# Mutating a nanobody against a LytTR-type domain

The target is an HTH LytTR-type domain-containing protein from Rudanella: MLCSSPLQKPMLAGKDQSAYLRIPGYKNRLTVDQIVWVQGDGNYCRIHLVNGRQIMISQTLKVMEGILPQLTRIHKSSMVNPGHVQDIHTLPGHHTGSVRLTGGVELSVARRRLDGVMALFRQPQMA

The starting nanobody, numbered sequentially along its chain: QVQLVETGGGLVQPGGSLKLSCAASGSVDDDYLMGWYRQAPGKQRELVATMLGGDRTYSEDSVKGRFTISRDNAKNTVYLQMNSLKPEDTAVYYCNALRLGDSVTDYWGQGTQVTVSS

Backbone model:
Amino acid sequence: MLCSSPLQKPMLAGKDQSAYLRIPGYKNRLTVDQIVWVQGDGNYCRIHLVNGRQIMISQTLKVMEGILPQLTRIHKSSMVNPGHVQDIHTLPGHHTGSVRLTGGVELSVARRRLDGVMALFRQPQMA
Amino acid sequence: QVQLVETGGGLVQPGGSLKLSCAASGSVDDDYLMGWYRQAPGKQRELVATMLGGDRTYSEDSVKGRFTISRDNAKNTVYLQMNSLKPEDTAVYYCNALRLGDSVTDYWGQGTQVTVSS
């Protein structure tokens, strides 16, 4: 059974969402609130931006996790910006879940991470 | 403020080559990430290749080894050399210039059609 309820978004760390990420070899910087999620792909990461575009970074997801503490790791290959999570869907009894992000992307949450992800997004009382 | 004009598209047989060019009006060497995207009929626009900051480049796995992006800073022009073309490469190819900063702004060209057909 799908369980879908309105999310209560986590309180953004105020200054952390206004923090910047610098891209090597590029003068301008990227504010963290522009980042929807980061996709790991071997030696590269794809930074998915609010306008639907991607920036490629020659770094592993593990390294990027340290650089972007504002984001939440949800899977071996993905971390998300909590401010861009629109919905969480779960299948009770199967211990599986997914998140839907700004722009409509839906990503799986690793089983071992599901409880922590659910706790991060305080849910309204279940009616 | 930035205009992008793509040229070099056309009809080519499988195995052939094309070189796309994207000329930018204004300066794109300071604050713009330049890249090539494509959109096939019925599909979403997808990244093909992009400049990484500095002179480094990236190409998607589906075109790696066949397509090469390059940039001529003196002419504000980026290129996409496409070799060993396949029917699956048929799409409209778009140049994109992405400026980072307090807000993220991008500019798109009008696109150039590439058709690979025997």

Every structure and binding outcome here comes from prediction, not from measurement.

Round 1. V104I mutates a CDR3 valine that rests against target Q34 and L49. Here's what it does to predicted affinity: it raises it, and the variant becomes the incumbent. Isoleucine keeps both contacts, and binder G101 gains a backbone hydrogen bond to target Q34. The extra carbon probably fills this partly hydrophobic spot more snugly.

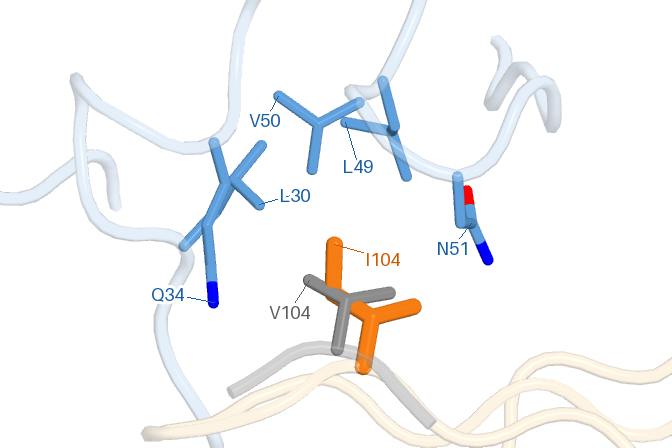
V104I beside target L30, Q34, L49, V50 and N51, with the old side chain gray, the new one orange and target residues blue. Here and below, any dashes link polar atoms that lie close in one sampled model; only those that persist from model to model count as bonds in the text.

Round 2. G54K replaces a CDR2 glycine that hydrogen-bonds to target G25, backbone to backbone. The variant's predicted grip loosens sharply. Lysine finds no lasting partner. Binder L98 and L100 gain packing on target I55, but binder D31 and L100 lose theirs on target Y26 and L30, respectively. The close backbone approach may depend on glycine's small size and flexibility.

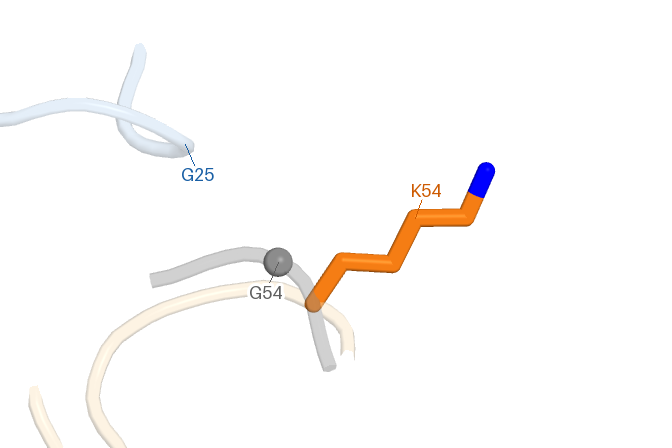
G54K with target G25.

Round 3. L98F puts an aromatic ring in place of a CDR3 leucine that only grazes target Y26, L49 and I55. So, the variant versus the incumbent: it is predicted to bind far more weakly. The model cannot place it with confidence. Leucine's contacts are light, but its size and shape may still matter here.

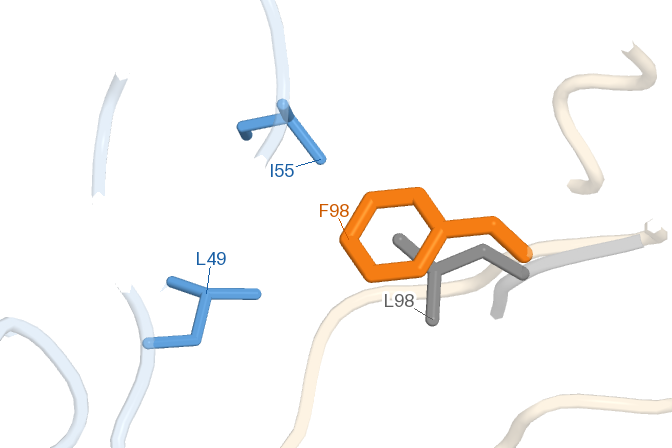
L98F laid onto the earlier pose, with target L49 and I55.

Round 4. D31N neutralizes a CDR1 aspartate that lies against target Y26, K27 and N28 and hydrogen-bonds to Y26 through its backbone. The computed effect on binding is strongly unfavorable, and no reliable pose emerges. Asparagine is nearly the same size, so the likely loss is the negative charge beside target K27.

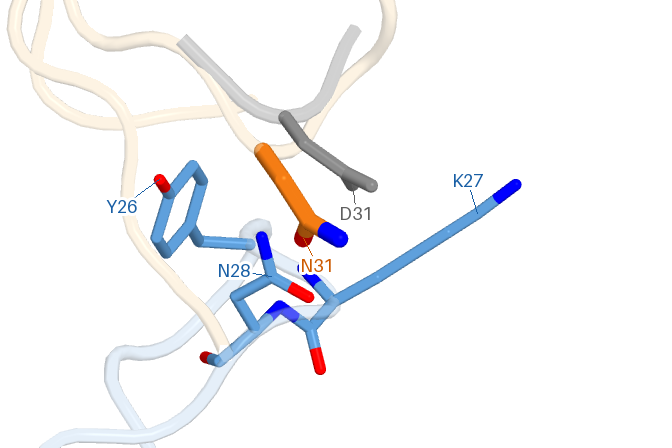
D31N laid onto the earlier pose, with target Y26, K27 and N28.

Round 5. G53H adds a side chain to a CDR2 glycine that brushes target P24 and G25. It appears to impair predicted binding severely, leaving the nanobody's placement uncertain. There may be no room for a ring so close to the target's loop.

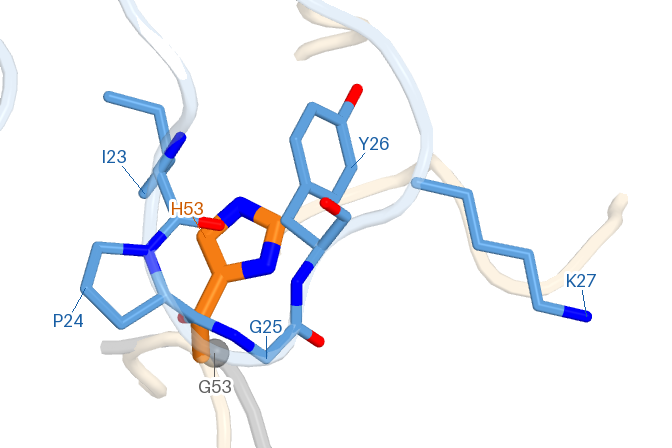
G53H laid onto the earlier pose, with target residues I23 through K27.

Round 6. R56P swaps out a CDR2 arginine that hydrogen-bonds to target S58. Here's what it does to modelled affinity: it lowers it greatly, with no dependable complex to inspect. Proline cannot donate that hydrogen bond, and its ring restricts the backbone, so either could be responsible.

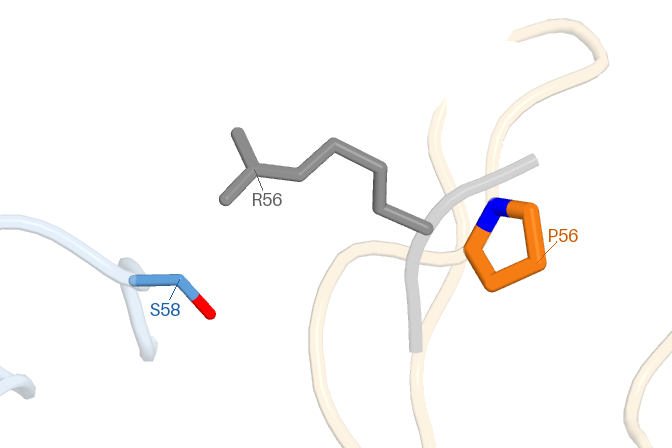
R56P with target S58.

Round 7. I104K returns to the CDR3 isoleucine that sits on target Q34 and L49. The predicted grip becomes much looser, and the pose is unresolved. Valine and isoleucine are both branched and nonpolar, whereas lysine probably pays a price for bringing a charge up against target L49.

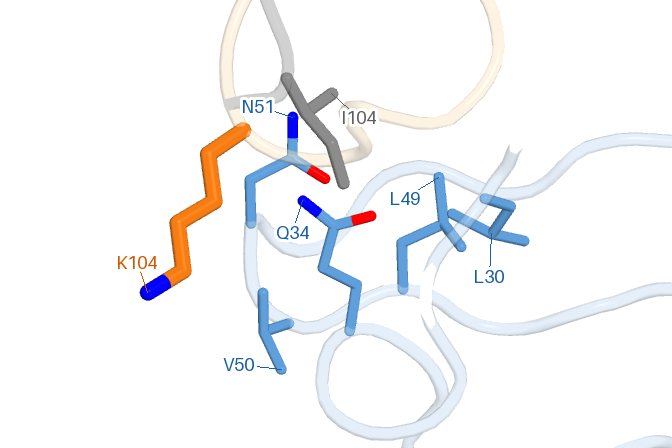
I104K laid onto the earlier pose, with target L30, Q34, L49, V50 and N51.

Round 8. Y58R changes a CDR2 tyrosine that packs against target Y44 and M56 and hydrogen-bonds to target R46. Against the incumbent, the variant is expected to bind far more weakly. No convincing pose is found. Arginine gives up the aromatic ring and would bring a positive charge near target R46, both plausible costs.

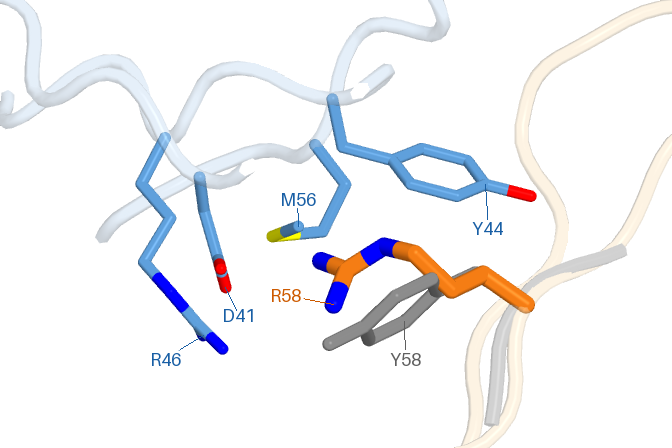
Y58R laid onto the earlier pose, with target D41, Y44, R46 and M56.

Round 9. D30N removes the charge from a CDR1 aspartate that has only glancing contact with target Y26. Its predicted effect on binding is heavily unfavorable, and the model settles on no clear arrangement. So faint a contact does not explain the result, though attraction to target K27 might contribute.

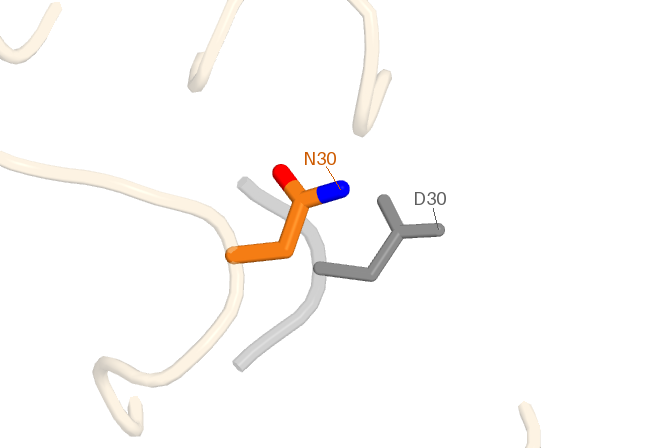
D30N, with no target residue close enough to be drawn.

Round 10. L98Q tries a polar side chain at the CDR3 leucine that skims target Y26, L49 and I55. It appears to do serious harm to modelled binding and yields no trustworthy pose. With phenylalanine also faring poorly, the site may need both leucine's shape and its nonpolar character.

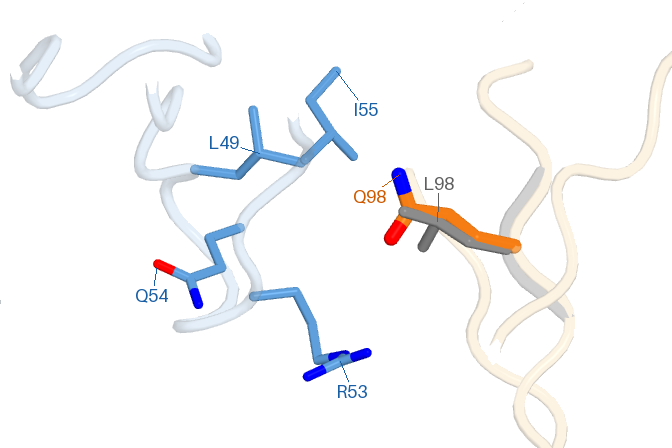
L98Q laid onto the earlier pose, with target L49, R53, Q54 and I55.

Round 11. Y58K revisits the CDR2 tyrosine that meets target Y44, M56 and R46. Here's what lysine does to predicted affinity: it cuts it steeply. Again the pose is uncertain. Lysine and arginine both trade the ring for a positive charge, so these rounds cannot separate lost packing and hydrogen bonding from repulsion by target R46.

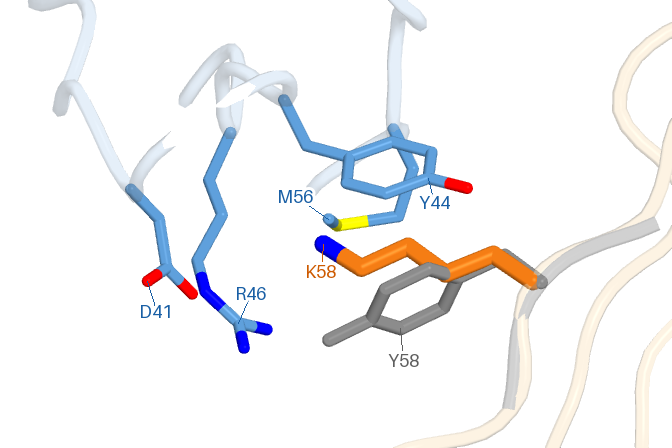
Y58K laid onto the earlier pose, with target D41, Y44, R46 and M56.

Round 12. L52M alters a CDR2 leucine that leans on target M56. The predicted grip tightens greatly, and this variant, still carrying V104I, becomes the incumbent. Methionine keeps the contact with target M56 and also reaches target Y44, probably because it is longer and more flexible. Elsewhere, binder L47 gains packing on target Q54, while binder D31 loses packing on target Y26 and N28, and binder T50 on target M56. Binder D61 also comes near the like charge of target D41, a cost that is apparently outweighed.

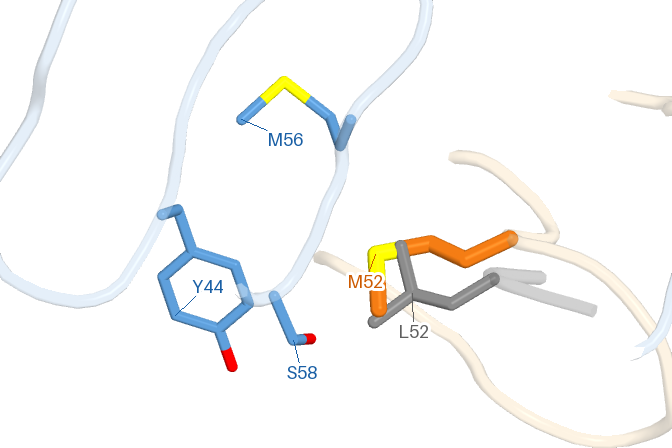
L52M with target Y44, M56 and S58.

Round 13. L98Y mutates the CDR3 leucine that now lies against target R53. So, the variant versus the new incumbent: it is predicted to bind much more weakly, and it cannot be positioned reliably. Tyrosine can stack well on arginine, but like phenylalanine it may be the wrong shape for this space.

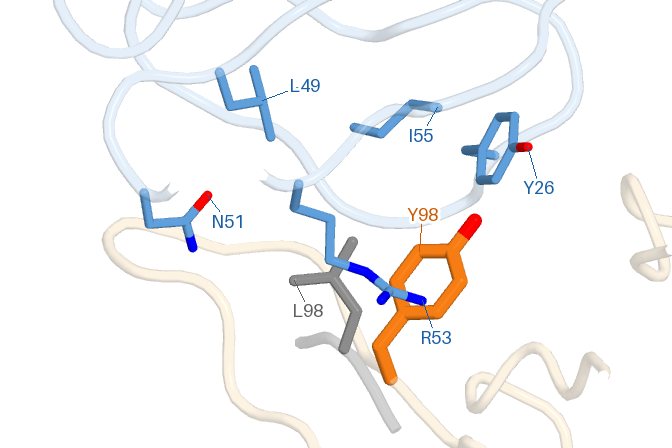
L98Y with target Y26, L49, N51, R53 and I55.

Round 14. L100Q replaces a CDR3 leucine whose side chain nestles against target Y26 and I55 and whose backbone hydrogen-bonds to target Y26 and N28. The computed effect on binding is very unfavorable, with no credible pose. Glutamine could in principle make the same backbone bonds, which points to lost hydrophobic packing as the likely cause.

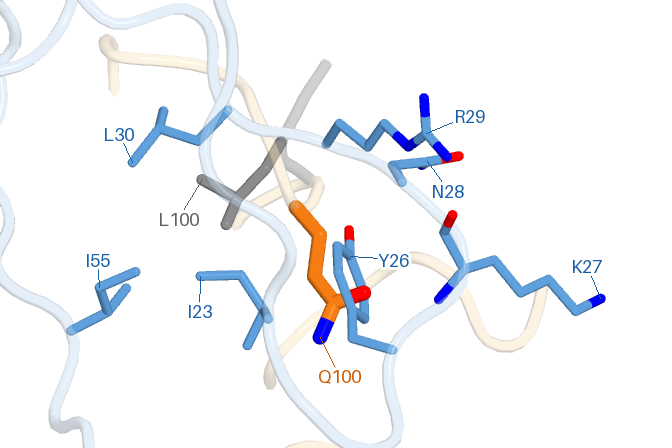
L100Q laid onto the earlier pose, with target I23, Y26 through L30, and I55.

Round 15. L33Y enlarges a CDR1 leucine that presses on target Y26. It appears to weaken predicted binding drastically, and the complex is left poorly defined. Binder L100 also packs on that tyrosine, so a second ring may crowd an already occupied patch.

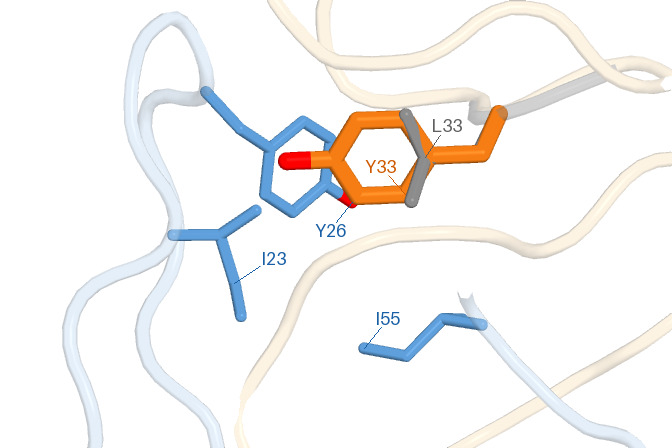
L33Y laid onto the earlier pose, with target I23, Y26 and I55.

Round 16. L98P puts proline at the CDR3 leucine next to target R53. Here's what it does to expected affinity: it lowers it sharply, again without a reliable pose. Proline may distort the base of CDR3. Since aromatic and polar replacements also fare badly, the broader inference is that leucine fits here in a way its modest contacts don't reveal.

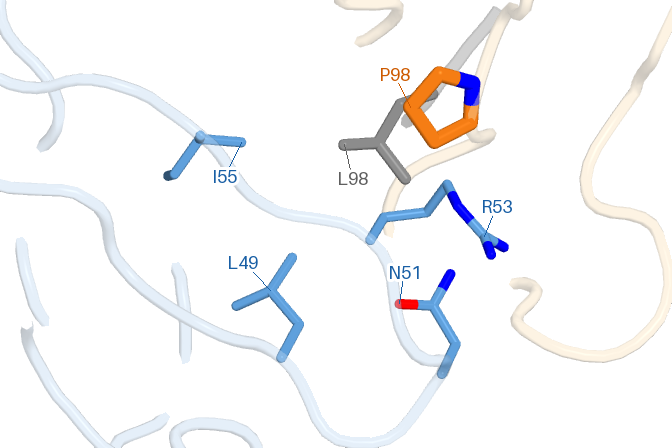
L98P laid onto the earlier pose, with target L49, N51, R53 and I55.

The best design overall is the round 12 variant, with V104I and L52M. Its interface is modelled with confidence, and it is predicted to bind far better than the start: QVQLVETGGGLVQPGGSLKLSCAASGSVDDDYLMGWYRQAPGKQRELVATMMGGDRTYSEDSVKGRFTISRDNAKNTVYLQMNSLKPEDTAVYYCNALRLGDSITDYWGQGTQVTVSS

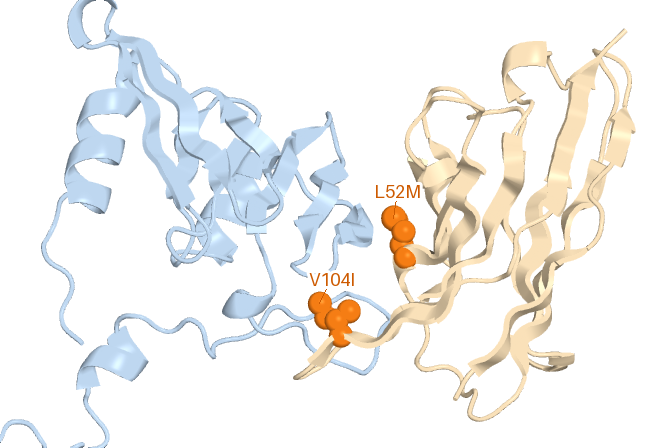
The final complex, with the target pale blue, the binder pale orange and the side chains at mutations V104I and L52M as orange spheres.

So what does this target want? The predictions favor well-fitted, mostly nonpolar side chains on three patches. Target Y44 and M56 take the binder's flexible M52 and aromatic Y58. Target Y26 takes binder L33 and L100, the latter also reaching target I55. Target L30, Q34 and L49 take the branched binder I104. Nearby, binder position 98 does best as leucine.

Around these patches, the predictions favor acids facing the target's positive charges. Binder D30 and D31 both form salt bridges with target K27 in the final model, which may be why neither tolerates asparagine. Binder E60 pairs with target R46, and binder D106 with target R53, though neither was mutated. The models also favor keeping binder R56 for its hydrogen bond to target S58, and glycines at binder 53 and 54, where CDR2 meets the target's loop at G25.

The changes to avoid, by these predictions, are rings at binder 33, 53 and 98, positive charges at 54, 58 and 104, glutamine at 98 and 100, and proline at 56 and 98. Both predicted gains come from modest swaps of one hydrophobic side chain for another at an existing contact.